Interviewer: What is the target, and where does the binder sit?

Designer: The target is a DUF1330 domain-containing protein. A 91-residue minibinder lies on a mostly helical surface rich in alanine and proline, with polar and charged residues alongside. Every structure and binding outcome here is computed, not measured.

Interviewer: The target sequence is: MSATPPAGPAAAAAYVIGHIVIKDPDTWLAYRNQVPATLVPWQGEILVRGRRAVELAGHSPFTDTVVIRFPDTAAVEGWYRSPAYQALIPLRERAAEVVLVGYAM

The starting binder is: HLSKEERKRILKRIMLKLALKLFKEAKESGDPEALEEANLKLAKEAPKLSGSKEEFSEVMVVVQKFMNDLDENYEKGNLEEIYEKYMKENQ

Backbone model:
Amino acid sequence: MSATPPAGPAAAAAYVIGHIVIKDPDTWLAYRNQVPATLVPWQGEILVRGRRAVELAGHSPFTDTVVIRFPDTAAVEGWYRSPAYQALIPLRERAAEVVLVGYAM
Amino acid sequence: HLSKEERKRILKRIMLKLALKLFKEAKESGDPEALEEANLKLAKEAPKLSGSKEEFSEVMVVVQKFMNDLDENYEKGNLEEIYEKYMKENQ
Repeated sequence: MSATPPAGPAAAAAYVIGHIVIKDPDTWLAYRNQVPATLVPWQGEILVRGRRAVELAGHSPFTDTVVIRFPDTAAVEGWYRSPAYQALIPLRERAAEVVLVGYAM
Repeated sequence: HLSKEERKRILKRIMLKLALKLFKEAKESGDPEALEEANLKLAKEAPKLSGSKEEFSEVMVVVQKFMNDLDENYEKGNLEEIYEKYMKENQ
């Protein structure tokens, strides 16, 4: 067995996946408009902002999702704990029910 | 010789002035995505002026509050009053 495996993807990344039920659309827009700015020092990149279109297996109470890529889990934790993001949490809680989970790749 | 606190107040005032300008431009555009772009632009400008990640974060918290207050009160037409309040608080 001498074949060189194909080059893997870039260095390990981390992802935050958010599951969202919007309570107040106008407040949600105000929150959403501010999130990308908080990602800048942490190299976060929003890859997906999606609305539930179809359930393929099981039921989800969440109507919306977000996927954010980070360089690693340290960046995820740094971003989440940052004063800039933490200051948005009261607005987020008024706007929606949110579950945020970070994933290492 | 400026203290850390004096430097932060100056940076906040600079960023508040830019924020007001960008907010007005965003609202005048009529584009629902324009405020997000304005906030992102502010976040890209602040590191150019900041001496540390801590300083950047403190400045951006104030700028975020200001942008939110402007957005919540836009239809009242009192943006300059809000701006002057923030400028006084950071003298």

Each mutant is compared with the reference, the best design so far. After the binder replacement D71E, does binding go down?

Designer: Yes, predicted binding goes down. Asp71, on binder helix 3, only grazes target Ala30, as does the longer glutamate, so the contacts don't explain the loss.

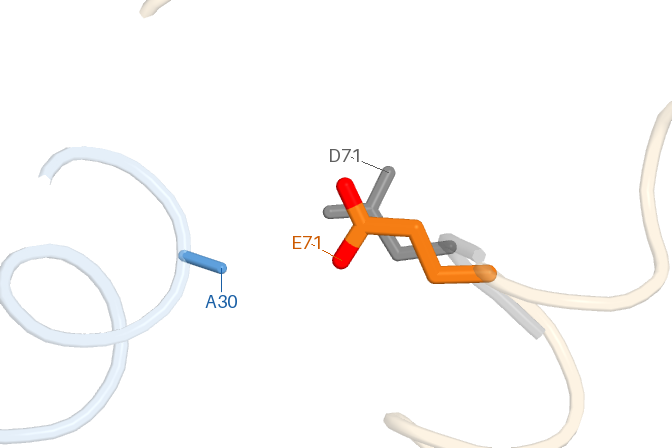
D71E beside target Ala30, with the old side chain gray, the new one orange and the target blue. Dashes in these pictures mark polar contacts in a single prediction; the description keeps to bonds found in a majority of the models.

Interviewer: Should L40A be considered a gain-of-binding mutant?

Designer: No, it is predicted to lose heavily. Leu40, on binder helix 2, rests against target Pro36, and with alanine the binder has no reliable placement. A methyl group probably cannot fill that hydrophobic contact.

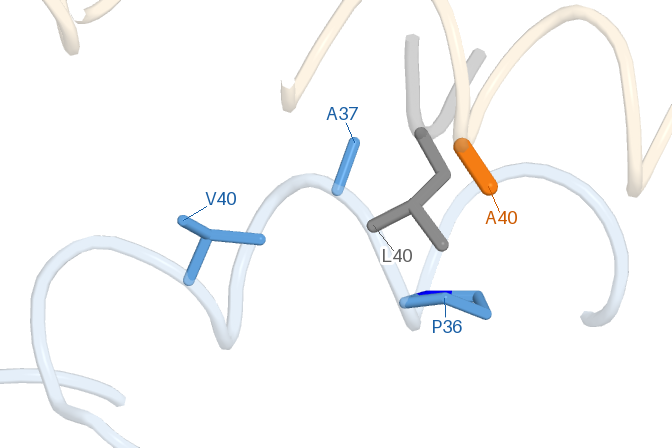
L40A with target Pro36, Ala37 and Val40.

Interviewer: How does E33D alter the interaction?

Designer: It leaves the modelled interaction about the same. Both acids form a salt bridge with target Arg32, so the shorter reach seems sufficient. The reference keeps Glu33.

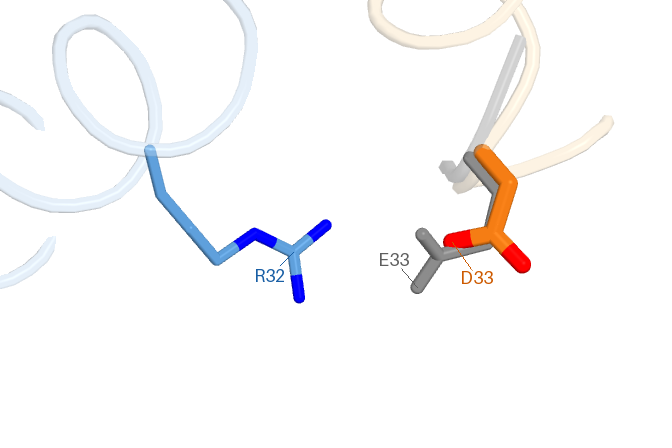
E33D with target Arg32.

Interviewer: Does A43T hurt binding?

Designer: Yes, it badly hurts predicted binding. Binder Ala43 nestles against target Ala37 and Val40, and the mutant finds no convincing fit. Threonine's branched, partly polar side chain may crowd that spot.

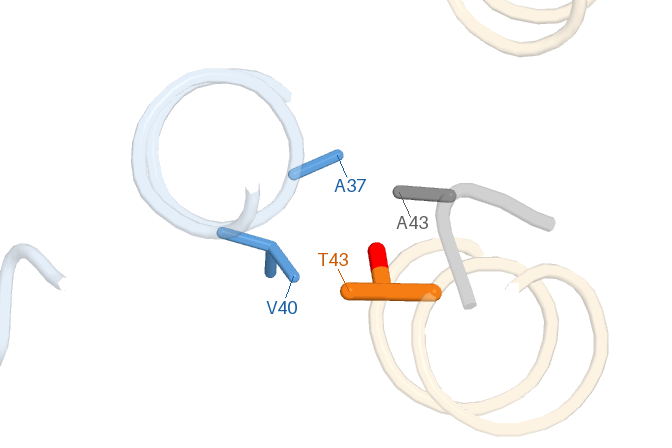
A43T with target Ala37 and Val40.

Interviewer: Say what N39F does to the interaction.

Designer: It tightens the predicted interaction and becomes the reference. Binder Asn39 hydrogen-bonds to the backbone of target Asn33, whereas phenylalanine lies against target Gln34. Binder Lys53 also gains contact with target Pro41, and binder Asn68 a hydrogen bond to Gln34. These additions may outweigh the lost bond.

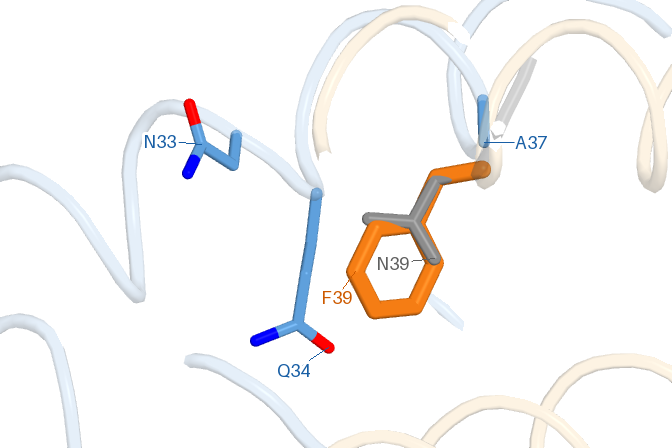
N39F with target Asn33, Gln34 and Ala37.

Interviewer: Do E33L, A43G and K53E together make the association less stable?

Designer: Yes, it is expected to be less stable. Binder Leu33 cannot keep the salt bridge to target Arg32, Gly43 hardly reaches target Ala37 and Val40, and Glu53 holds target Trp42 but loses Pro41. Binder Phe39 picks up target Asn33, while Val61 and Gln64 stop packing against target Ala84. No single replacement can be blamed.

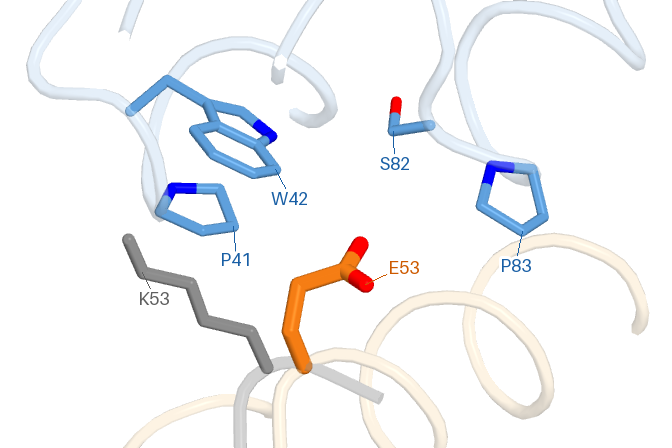
K53E with target Pro41, Trp42, Ser82 and Pro83.

Interviewer: After M87L, does binding drop?

Designer: No, predicted binding stays level. Neither side chain, on binder helix 4, steadily touches the target. Binder Val61 loses contact with target Ala84, apparently at little cost.

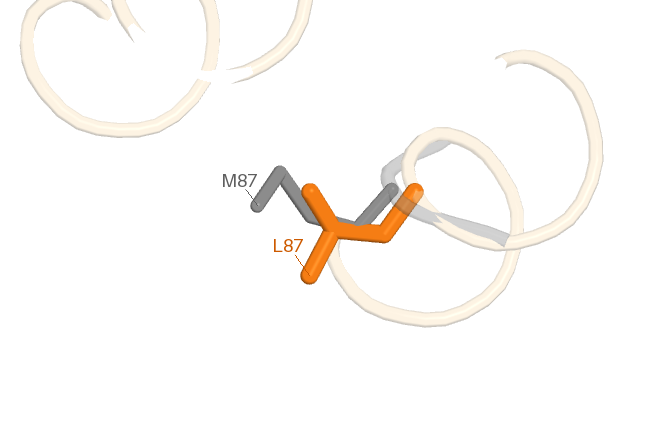
M87L, with no target residue close enough to draw.

Interviewer: Does S57E count as a gain?

Designer: Yes, a large predicted gain, and it joins the reference. Like serine, binder Glu57 sits against target Pro83, but it adds a hydrogen bond to the backbone of target Ala84, although binder Val61 loses its contact there. The carboxylate plausibly caps the start of that target helix, where backbone NH groups lack partners.

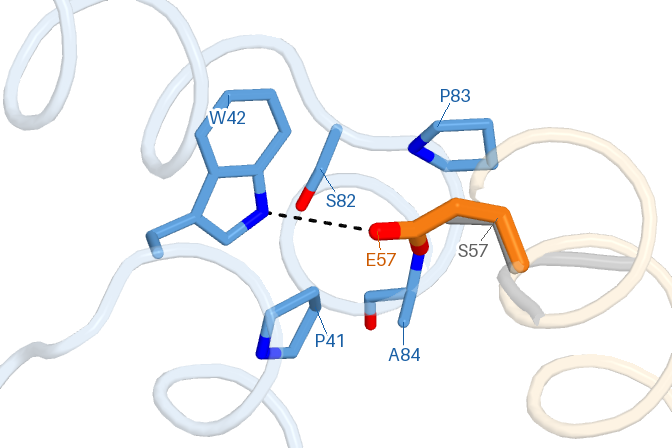
S57E with target Pro41, Trp42, Ser82, Pro83 and Ala84.

Interviewer: State how V62I alters the interaction.

Designer: The computed interaction is essentially unaltered. Neither valine nor the larger isoleucine makes lasting contact with the target.

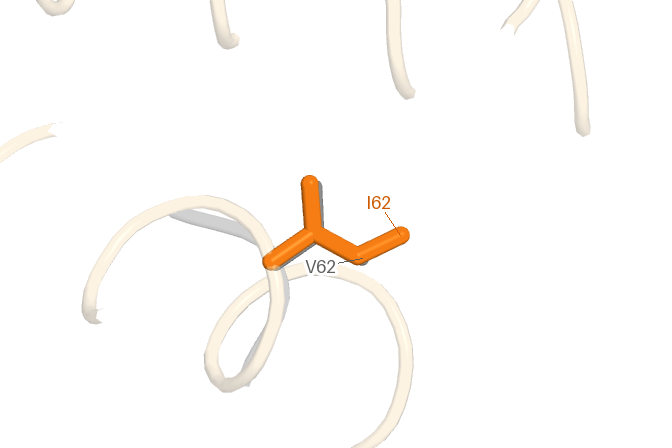
V62I, with no target residue near enough to show.

Interviewer: Do A43M, E57H and Q64Y hurt binding?

Designer: Yes, severely, in the prediction. The reference has Ala43 against target Ala37 and Val40, and both Glu57 and Gln64 bonded to the backbone of target Ala84. The mutant has no dependable placement. Crowding and lost hydrogen bonds are both plausible, but cannot be separated.

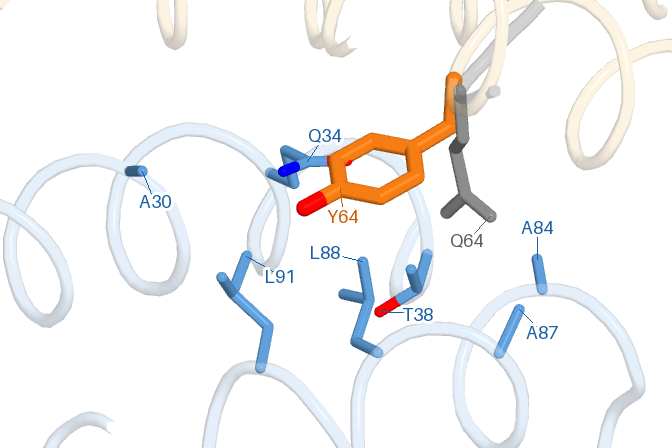
Q64Y laid onto the earlier design's pose, near target Gln34, Thr38, Ala84 and Leu88.

Interviewer: What do F39N, A43G and D71N do to the interaction?

Designer: Nothing notable; the modelled interaction holds, and the reference stays. Binder Asn39 lies against target Asn33 as well as Gln34, Gly43 only skims target Ala37 and Val40, and Asn71 brushes target Ala30. Binder Val61 gains target Ala87, while the backbone of binder Pro32 loses its hydrogen bond to target Asn33. Phe39 and Ala43 therefore seem dispensable in this combination.

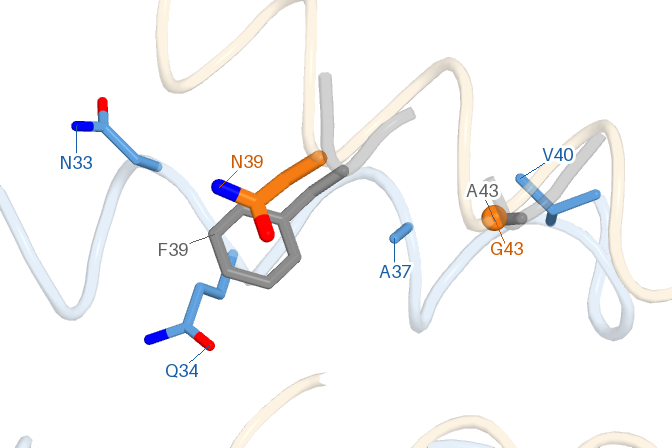
F39N and A43G with target Asn33, Gln34, Ala37 and Val40.

Interviewer: Do F39L, A43L and F56P destabilize the association?

Designer: Yes, it is predicted to be far less stable. The original residues meet target Gln34, Ala37, Val40 and Pro41, and no credible complex emerges with their replacements. Leucine may be too bulky at binder position 43, and proline may distort binder helix 3.

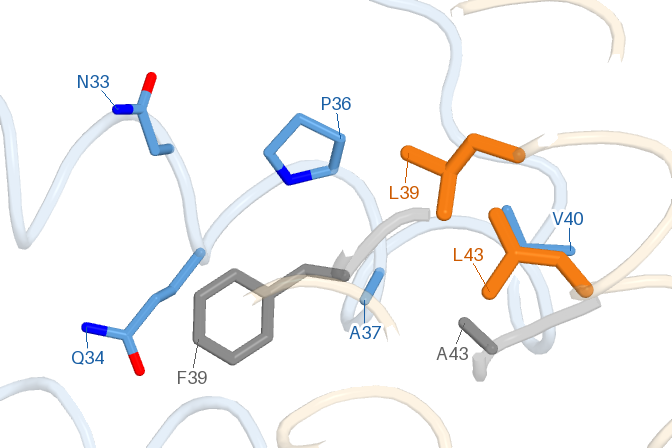
A43L and F39L with target Asn33, Gln34, Pro36, Ala37 and Val40.

Interviewer: With K53I, E57N and Q64M, does binding go down?

Designer: Yes, computed binding falls. Binder Ile53 and Asn57 keep their predecessors' contacts. Met64 keeps target Leu88 and reaches Gln34 and Thr38, but gives up Ala84 and its backbone hydrogen bond. Target Asn33 gains contact with binder Phe39 but loses its bond to binder Pro32. The extra packing may not repay those bonds, though the removed charges could also matter.

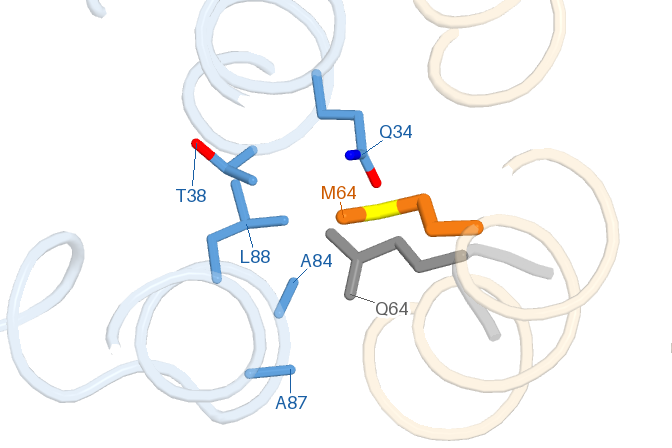
Q64M with target Gln34, Thr38, Ala84, Ala87 and Leu88.

Interviewer: Is the mutant with E33D, E57S and V61A a gain?

Designer: No, it suffers a large predicted loss and cannot be placed reliably. In the reference, Glu33 pairs with target Arg32, while Glu57 and Val61 meet target Pro83. Since E33D alone is tolerated, the likelier causes are losing Glu57's bond to target Ala84 and trimming Val61.

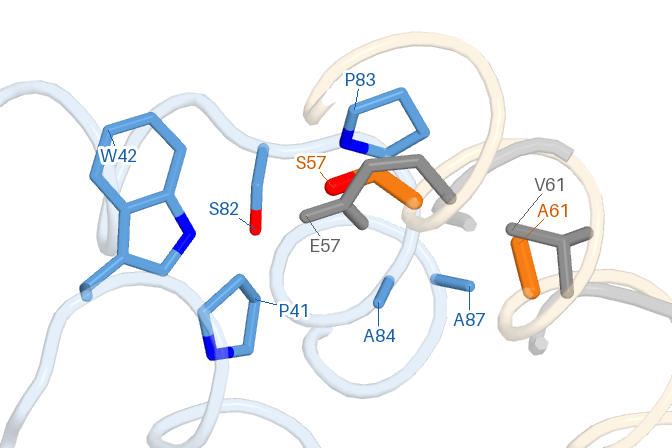
E57S and V61A near target Trp42, Pro83, Ala84 and Ala87.

Interviewer: How do E36F, F39T and Q64I alter the interaction?

Designer: The predicted interaction is greatly diminished, with no trustworthy arrangement. Binder Glu36 forms salt bridges with target Arg32 and Arg49, which phenylalanine cannot do. Thr39 offers target Gln34 less surface, and the Ile64 side chain cannot hydrogen-bond to target Ala84. Any of these could contribute.

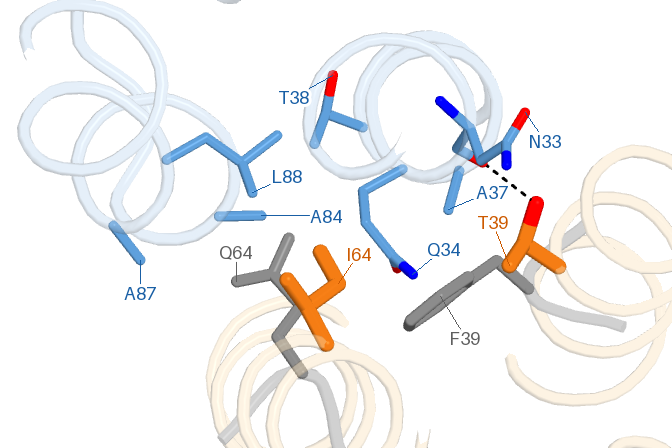
Q64I and F39T near target Asn33, Gln34, Ala84 and Leu88.

Interviewer: Does N78G hurt binding?

Designer: No, expected binding is essentially unchanged. This position on binder helix 4 has no persistent target contact with either residue.

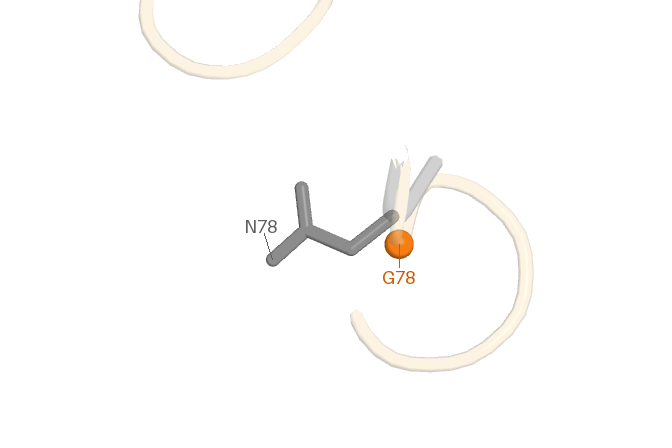
N78G, with no target residue within drawing range.

Interviewer: Say what F56L does to the interaction.

Designer: It loosens the modelled interaction sharply. Leucine still touches target Pro41, but the binder shifts. Its Glu33 loses the salt bridge to target Arg32, and its Pro32 and Glu36 lose target Asn33. Meanwhile Phe39 settles onto target Pro36 and Ala37, and Glu57 onto target Ala84. The aromatic ring, a good partner for proline, may set the binder's orientation.

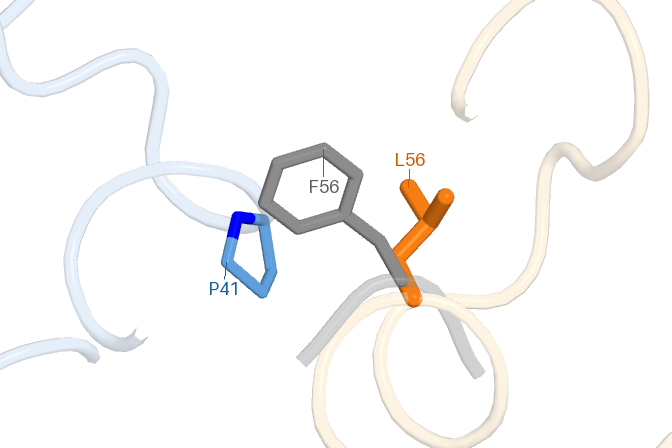
F56L with target Pro41, the old binder laid onto the new pose.

Interviewer: Do K4E, P47A and M87L make the association less stable?

Designer: No, it is predicted to become more stable, and all three enter the reference. Binder positions 4 and 87 make no steady target contact, and Ala47 gains only a glancing one with target Val40, so contacts explain little. Removing proline may steady binder helix 2, but that replacement isn't isolated.

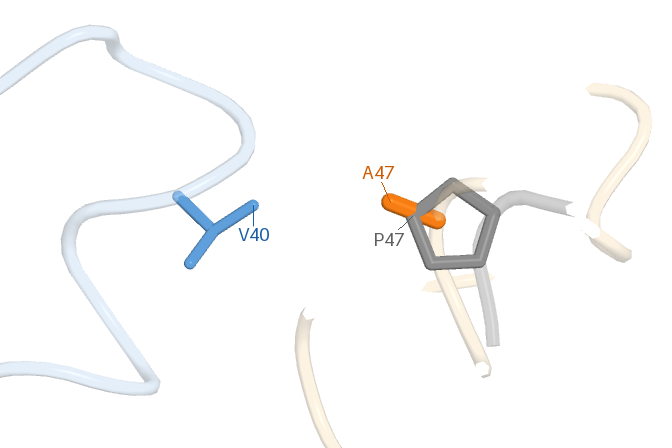
P47A with target Val40.

Interviewer: Which design is best overall?

Designer: That one, carrying K4E, N39F, P47A, S57E and M87L. It is predicted to be far better than the start: HLSEEERKRILKRIMLKLALKLFKEAKESGDPEALEEAFLKLAKEAAKLSGSKEEFEEVMVVVQKFMNDLDENYEKGNLEEIYEKYLKENQ

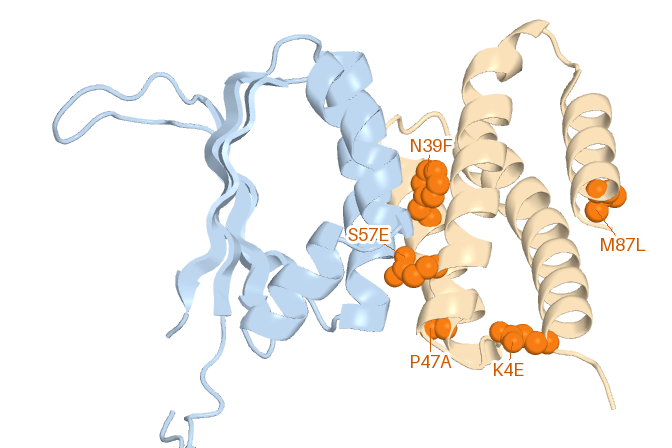
The final complex, with the target pale blue, the binder pale orange and side chains that differ from the start as orange spheres.

Interviewer: What does this target want from a binder?

Designer: On binder helix 2, the predictions favor acids at 33 and 36 for target Arg32, with Glu36 also reaching Arg49. They favor leucine at 40 against target Pro36 and a small residue at 43 against target Ala37 and Val40. Phenylalanine at 39 suits target Gln34, though asparagine can serve in one combination.

On binder helix 3, they favor Phe56 against target Pro41, Lys53 across target Pro41 and Trp42, and Val61 on target Pro83. Glu57 and Gln64 hydrogen-bond to the backbone of target Ala84. In the final design, Glu57 also bonds to target Trp42, and Asn68 to target Gln34.

Single replacements argue most clearly for Glu57, and against shrinking Leu40 or Phe56 or enlarging Ala43. Combined replacements suggest, less firmly, avoiding hydrophobic side chains in place of the polar ones at 33, 36 and 64.